The target was a DsrE family protein, with this sequence: MVFAVRHTDVMLKLLGTPHQSDLVTSALRLAQALLDEGAAVQVWACGDATALTCAAFGDSKPVNVAERTVDHPSTGTVIRELLTAYPDRLDWYVCRFCCAERGRSEQISEVVKRPPSQFWQHVRATDKVVAMGVC

The starting design was a 69-residue minibinder: SLEELEKELKKFFRTKYKANVTLKKLSDDIYYVALRLNNEKEPKMIYIIEGPESIYGAVADLIEYLDSQ

Here is the predicted structure of the unmutated complex.
Amino acid sequence: MVFAVRHTDVMLKLLGTPHQSDLVTSALRLAQALLDEGAAVQVWACGDATALTCAAFGDSKPVNVAERTVDHPSTGTVIRELLTAYPDRLDWYVCRFCCAERGRSEQISEVVKRPPSQFWQHVRATDKVVAMGVC
Amino acid sequence: SLEELEKELKKFFRTKYKANVTLKKLSDDIYYVALRLNNEKEPKMIYIIEGPESIYGAVADLIEYLDSQ
């Protein structure tokens, strides 16, 4: 009936907009540090944080756009790199309602959309929740 | 009045949920709200949030969580 949620040591609940990048950047640095220490981590992106993994912002650029800066990777690029590097210990969930409400239903394939009613199952599956952002 | 708000939150959560809530201002416009359950040594949920209005959102999340138990 309900999919099992993989156990994690920490959930990072991301709240707010991409414009408040200091807190989001700090959350990603915390995720990296936790992963480096061997922890299992899940992310739950809520509200405007669902923009971070929106496919239209990152992967929908025309193929003939010649200029792509590699000196300053986008937040979406960092997230995909983390998910690729830690497939067994990092999960990234996005709130399905928040995605639909904000027109962000096209998410990158590396993340998993979840209904908000399942959020409490994710909280029960993690030892700690650290929420960062604007709520 | 942040101290008064914390006092009321501590009373509410202790009375209704037998849980402890801590509310602090960490720096300009950054707030800390934490929930500790059932005499556990460490918080179960920590919010590091921007803007005083976010305190109410965090409290609402904590209430929803505790009601789901």

All structures were predicted, and every effect on binding was judged from those computed complexes rather than measured.

The first mutant carried Asn39Gly in a binder loop and Ser68Asn in the second helix, and it scored above the starting design, becoming the incumbent. Position 39 had no steady contact with the target before or after. Asn68 did what serine had done, resting against the target's Trp120 and hydrogen-bonding through its backbone to the target's Arg124. The contacts therefore left the gain unexplained.

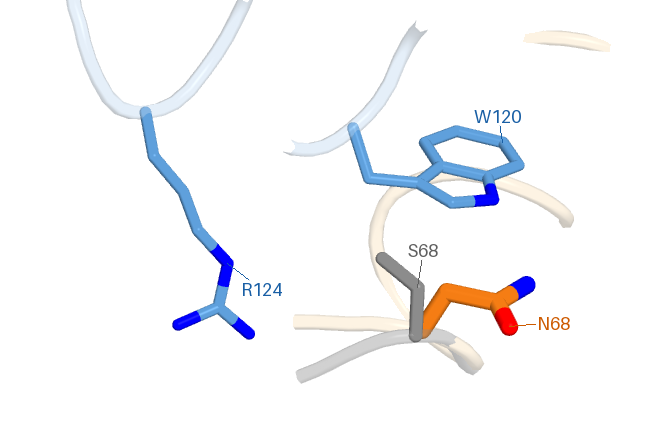
Ser68Asn, with the old side chain in gray, the new one in orange, and the target's Trp120 and Arg124 in blue. Throughout, dashed lines are the polar contacts of just the one model drawn; a bond that most other predictions lack is treated as absent in the text.

Ser54Tyr and Asn68Phe, both in the second helix, made a poorer predicted binder than the incumbent. Phe68 added packing against the target's Arg124. Tyr54 still touched the target's Cys135 but lacked serine's hydrogen bond to that residue's backbone, and the binder's Tyr47 lost its contact with Cys135. Tyrosine holds its hydroxyl much farther out than serine does, which may have been a poor fit here.

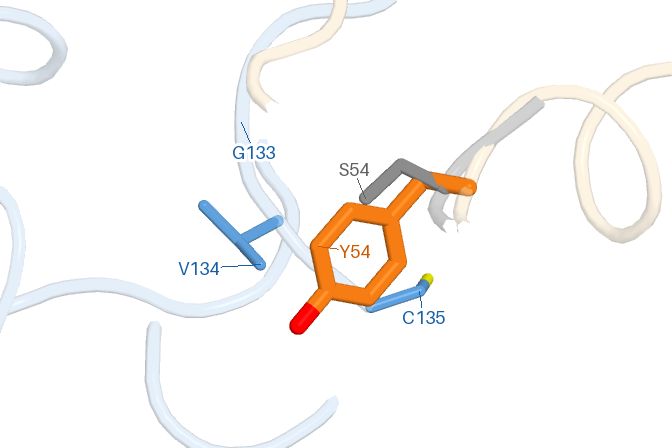
Ser54Tyr beside the target's Gly133, Val134 and Cys135.

With Met45Lys and Ile48Thr in the binder's third strand, the next mutant scored far below the incumbent, and no reliable complex emerged. Met45 had lain against the target's Val129, while the backbone of Ile48 had paired with the target's Ala131 and Gly133, as neighbouring strands do in a sheet. Placing a charge beside valine, losing hydrophobic bulk at 48, or both may have undermined that pairing.

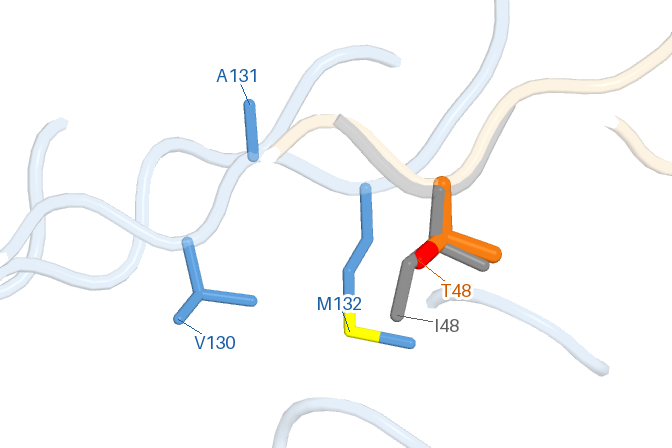
Ile48Thr, laid onto the earlier design's pose, near the target's Val130, Ala131 and Met132.

Pro43Glu, in the loop before that strand, and Glu53Leu, in the second helix, gave a better predicted binder, and both were carried forward. Pro43 had only grazed the target's Lys128, whereas Glu43 hydrogen-bonded to it through its own backbone. Position 53 gave up a marginal contact with the target's Cys135. Removing proline's rigid ring may have let the loop settle against the target, although neither substitution was tested alone.

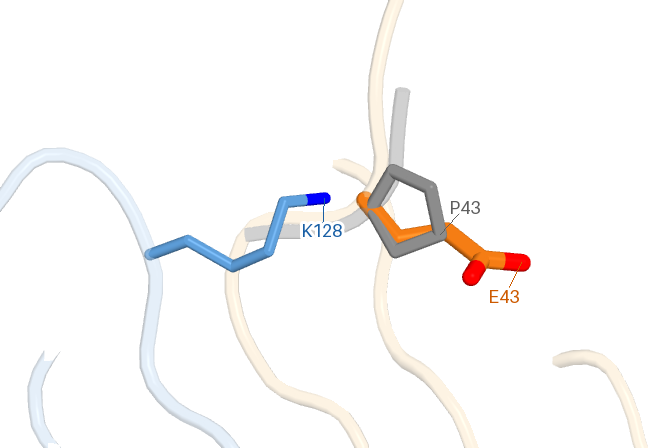
Pro43Glu next to the target's Lys128.

Glu43Pro and Asn68Ser restored two starting residues, and this mutant scored below the incumbent. The backbone hydrogen bond to the target's Lys128 disappeared, though the binder's Glu42 gained some packing against that lysine. Ser68 touched the target's Trp120 just as asparagine had. This fitted the idea that proline suited the loop poorly, without excluding a contribution from position 68.

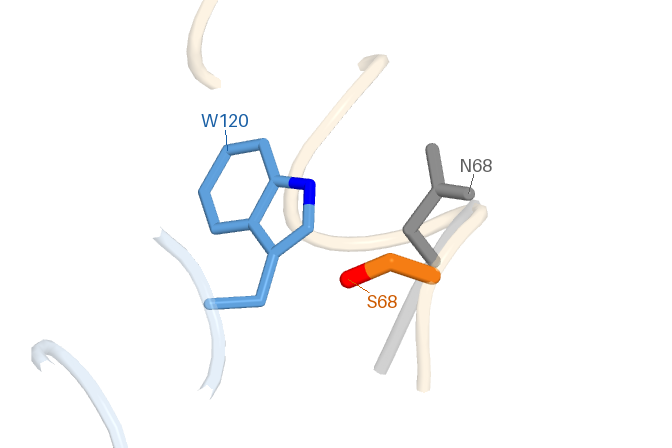
Asn68Ser alongside the target's Trp120.

Ile46Trp in the third strand and Ser54Trp in the second helix produced a far poorer predicted binder. It could not be placed on the target with confidence. In the incumbent, Ile46 made backbone hydrogen bonds with the target's Val129 and Ala131, and Ser54 bonded to the target's Cys135. Where two chains approach so closely, there may have been too little room for one or both indole rings.

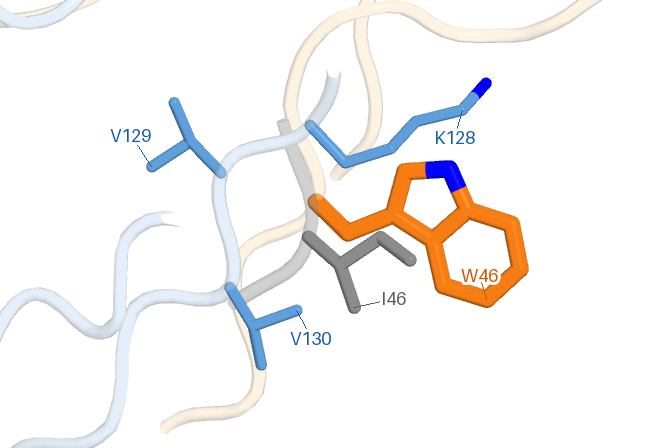
Ile46Trp with the target's Lys128, Val129 and Val130.

Another mutant combined Met45Trp and Ile48Val in the third strand, and it scored far below the incumbent. Trp45 reached beyond the target's Val129 to its Phe119, Trp120 and Val123, and Val48 kept the backbone pairing. However, the binder's Glu42 lost its salt bridge to the target's Lys128. Touching more residues was not enough: perhaps the large ring displaced the neighbouring loop, or the smaller valine supported the strand less well.

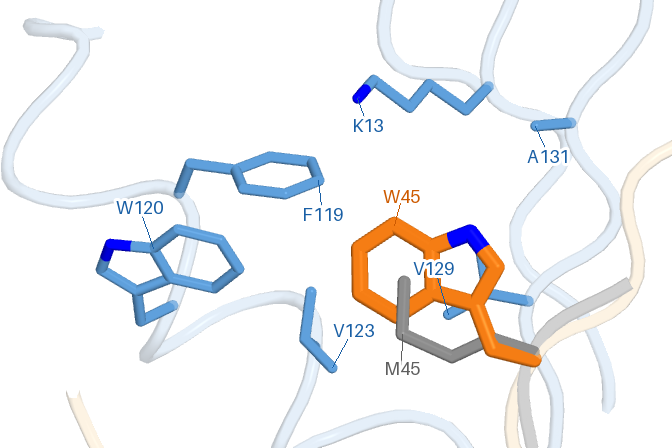
Met45Trp among target residues including Phe119, Trp120, Val123 and Val129.

Lys44Ala and Tyr47Phe, in the same strand, yielded a much poorer predicted binder, with no dependable position on the target. The Lys44 side chain had hydrogen-bonded to the backbone of the target's Val123 and Thr126, around the end of a helix, where exposed carbonyls typically welcome a positive charge. Alanine could offer no such bonds. Tyr47 had packed against the target's Leu15, Ala131 and Cys135. Since phenylalanine retained the ring, losing lysine seemed the likelier cause.

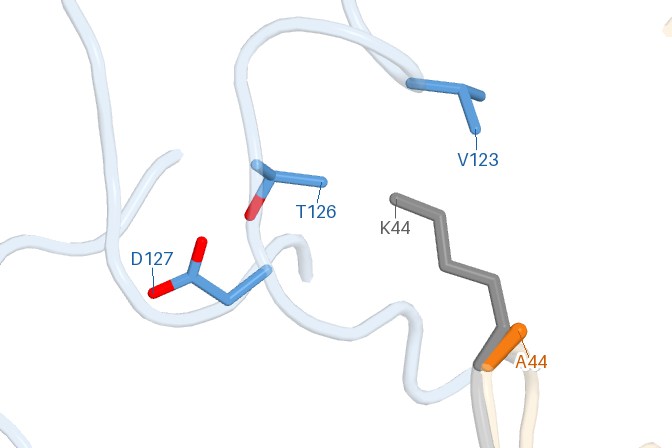
Lys44Ala near the target's Val123, Thr126 and Asp127.

When the third strand received Tyr47Leu and Glu50Asp, the mutant scored far below the incumbent. Its binding mode was too uncertain to interpret. Leucine removed the aromatic ring that had covered the target's Leu15 and Ala131. Glu50 had paired through its backbone with the target's Gly133, and aspartate, despite sharing its charge, is generally less comfortable in a strand. Either change could have been responsible.

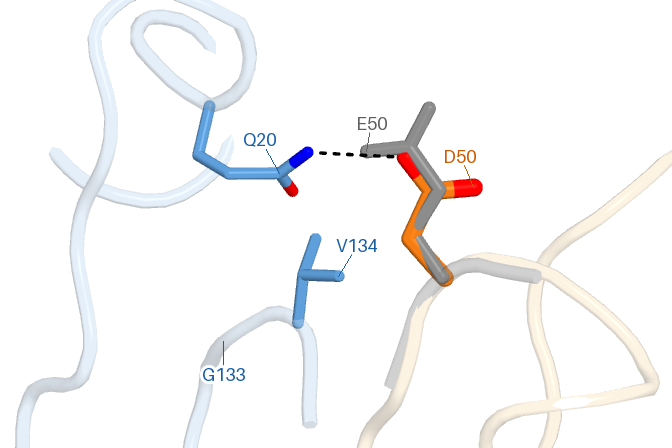
Glu50Asp with the target's Gln20, Gly133 and Val134.

Glu43Gln in the loop and Glu50Pro in the strand made a far poorer predicted binder. Gln43 preserved the backbone bond to the target's Lys128. Pro50 touched the target's Val134 but, having no amide hydrogen, could not donate a backbone bond, and the pairing with Gly133 vanished. The binder's Tyr47 also left the target's Leu15, and Ser54 lost its hold on the target's Cys135, suggesting that proline had loosened this whole end of the interface.

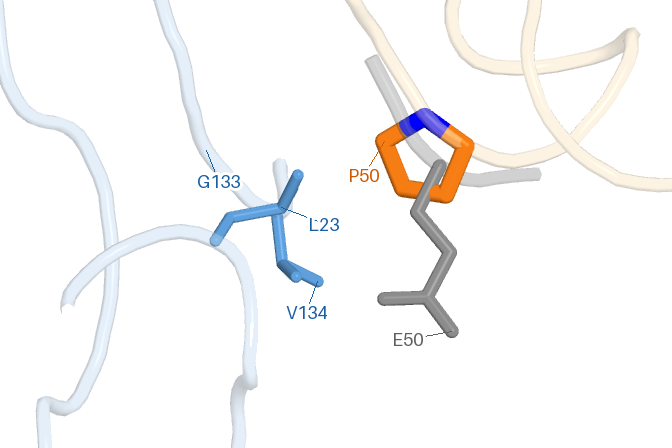
Glu50Pro near the target's Leu23, Gly133 and Val134.

The mutant bearing Glu43Asp in the loop and Asp61Leu in the second helix scored below the incumbent. Asp43 kept the bond to the target's Lys128, as might be expected of a backbone interaction. Leu61 traded a salt bridge with the target's Lys13 for packing against its Cys135. The hydrophobic contact apparently did not make up for the lost charge pair, though position 43 may also have mattered.

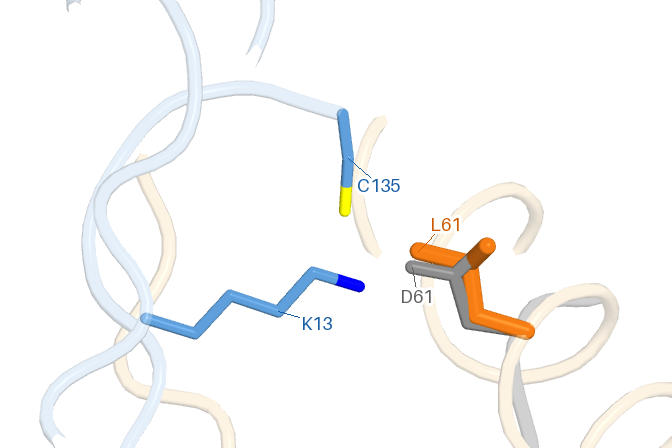
Asp61Leu with the target's Lys13 and Cys135.

Lys44Ala returned, now with Ile49Leu in the same strand, and the result was a far poorer predicted binder. No convincing complex was obtained. Ile49 had only brushed the target's Gly133 and Cys135, whereas alanine again removed the side chain that bonded to the target's Val123 and Thr126. Two large losses sharing Lys44Ala pointed toward that lysine, although each included a second substitution.

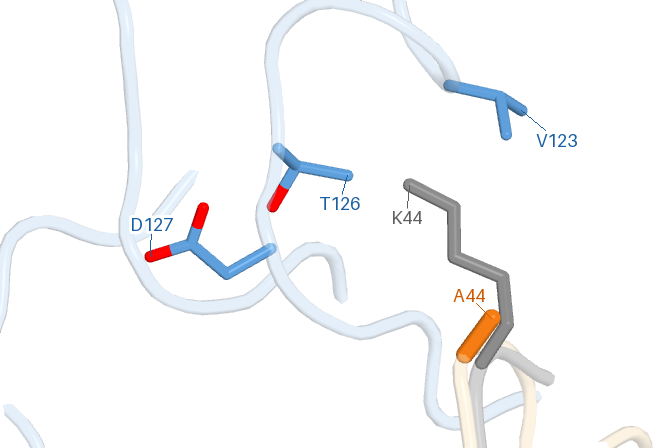
Lys44Ala, shown with Val123, Thr126 and Asp127 of the target.

Glu42Arg in the loop and Ile48Trp in the strand together scored below the incumbent. Arginine replaced the salt bridge to the target's Lys128 with a glancing contact, understandably for two positive side chains. Trp48 maintained the backbone bonds to the target's Ala131 and Gly133 despite its bulk. The charge reversal was thus the more visible explanation.

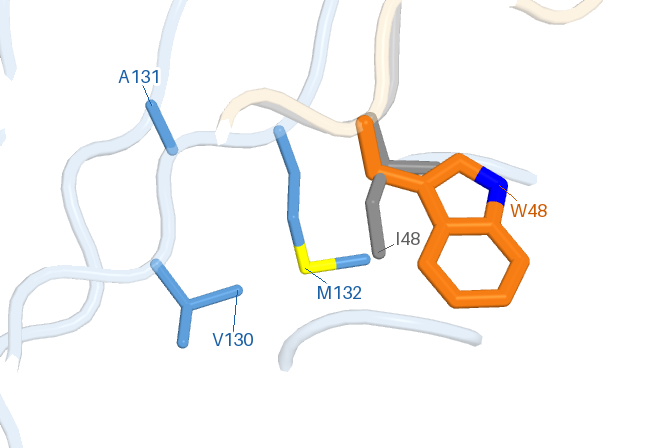
Ile48Trp beside the target's Val130, Ala131 and Met132.

Pairing Ile46Ser in the strand with Gly57Glu in the second helix gave a much poorer predicted binder. Ser46 retained the backbone bonds to the target's Val129 and Ala131, and Glu57 packed against the target's Cys135, which glycine had hardly reached. These contacts did not account for the loss. Possibly the strand needed isoleucine's hydrophobic support, or the new charge sat in an unfavorable place.

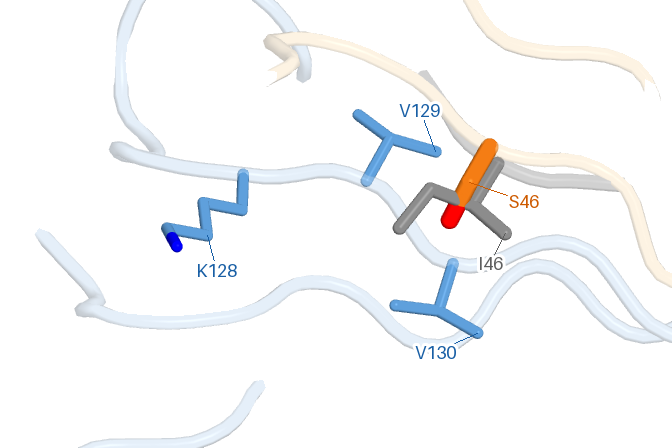
Ile46Ser alongside the target's Lys128, Val129 and Val130.

Pro52Glu and Leu62Met, both in the second helix, scored above the incumbent, and this mutant took its place. Neither position had a steady target contact before or after, yet the interface shifted. The binder's Met45 gained packing against the target's Val123, as did Asp61 against Phe119 and Tyr65 against Arg124. Meanwhile, the binder's Glu64 and Tyr65 left the target's Trp120. The substitutions may have acted indirectly, by adjusting how the helix sat.

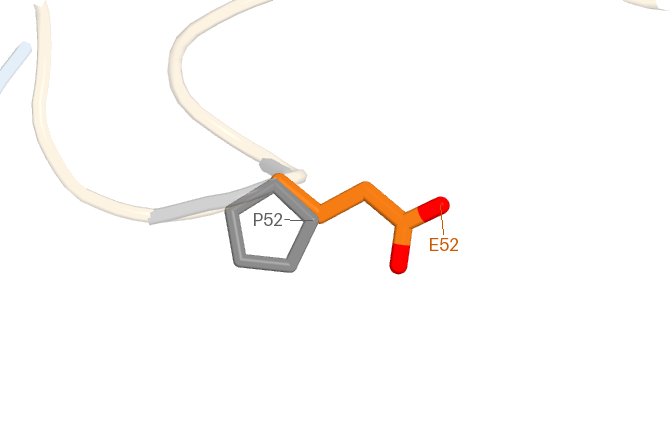
Pro52Glu, with the old binder laid onto the new pose and no target residue close enough to be drawn.

Against this new incumbent, the third-strand mutant Lys44Asp with Tyr47Val was a far poorer predicted binder. Its placement on the target was unreliable. Aspartate put a short, negative side chain where lysine had packed against the target's Val123 and donated hydrogen bonds to backbone carbonyls. Valine probably lacked tyrosine's reach toward the target's Leu15 and Ala131. The two effects could not be separated.

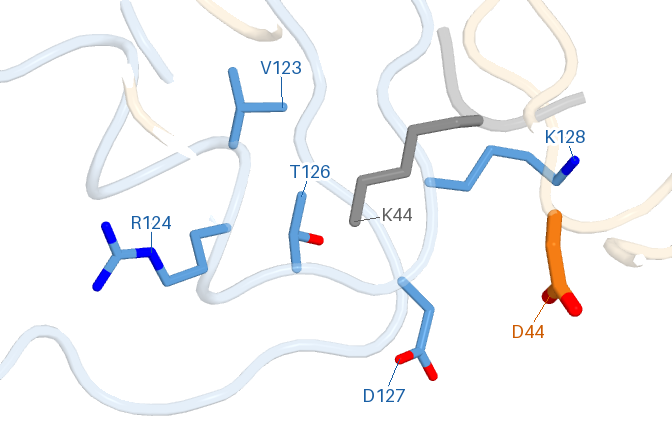
Lys44Asp, laid onto the earlier design's pose, near the target's Val123, Arg124, Thr126, Asp127 and Lys128.

With Glu6Tyr in the first helix and Val21Ile in the first strand, the mutant scored about level with the incumbent and was not carried forward. Neither position made steady contact with the target in either form, consistent with changes that the binder could absorb away from the interface.

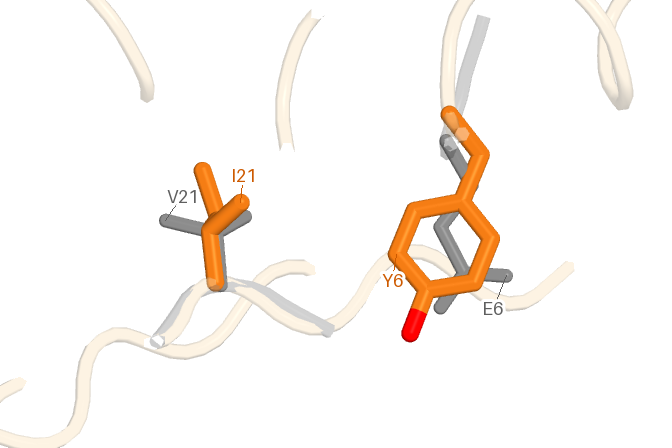
Glu6Tyr and Val21Ile, with no target residue near enough to be drawn.

Ala58Leu and Asn68His, both in the second helix, scored far below the incumbent. His68 added a hydrogen bond to the target's Trp120, and the binder's Glu64 and Tyr65 returned to that ring. However, Leu58 lost alanine's faint contact with the target's Cys135, the binder's Lys44 and Met45 stopped packing against the target's Val123, and Glu50 lost its backbone pairing with the target's Gly133. The helix seemed to have gained contacts at the strand's expense.

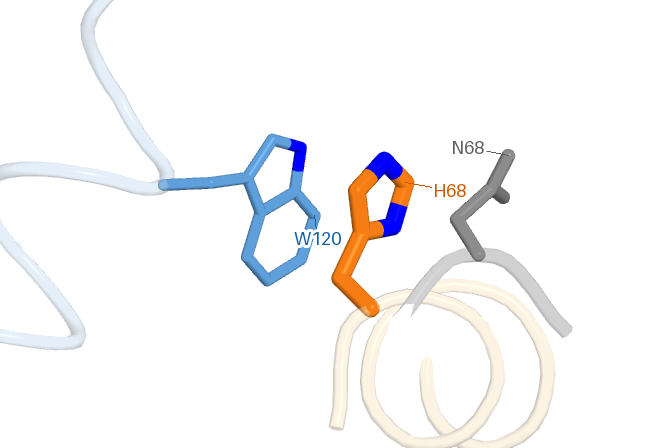
Asn68His beside the target's Trp120, with the old binder laid onto the new pose.

The best design overall carried Asn39Gly, Pro43Glu, Pro52Glu, Glu53Leu, Leu62Met and Ser68Asn. It was a far better predicted binder than the starting design, and its interface was modelled with confidence. Its sequence was: SLEELEKELKKFFRTKYKANVTLKKLSDDIYYVALRLNGEKEEKMIYIIEGELSIYGAVADMIEYLDNQ

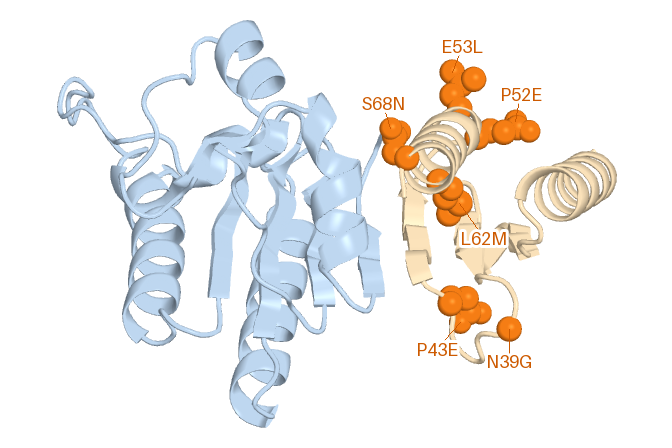
The whole final complex, with the target in pale blue, the binder in pale orange, and side chains that differ from the start as orange spheres.

Above all, the predictions favored an intact binder strand, with the backbones of positions 44, 46, 48 and 50 pairing along the target's Val129, Ala131 and Gly133. On that strand, they favored lysine at 44 for the backbone of the target's Val123 and Thr126, a flexible hydrophobic methionine at 45 for Val123 and Val129, isoleucines at 46 and 48, and tyrosine at 47 for Leu15 and Ala131.

Around the strand, the preferred binder had acidic residues at 42 and 61 facing the target's Lys128 and Lys13, a small hydroxyl at 54 for the backbone of Cys135, and Tyr65 and Asn68 against the target helix bearing Trp120, Val123 and Arg124. Poorer predictions accompanied proline at 43 or 50, bulky rings at 45, 46 or 54, polar replacements for the strand's hydrophobic residues, and loss of the charges at 42, 44 or 61. Because substitutions came in pairs, these individual preferences remained inferences, but added contacts repeatedly failed to compensate when the existing strand pairing or salt bridges gave way.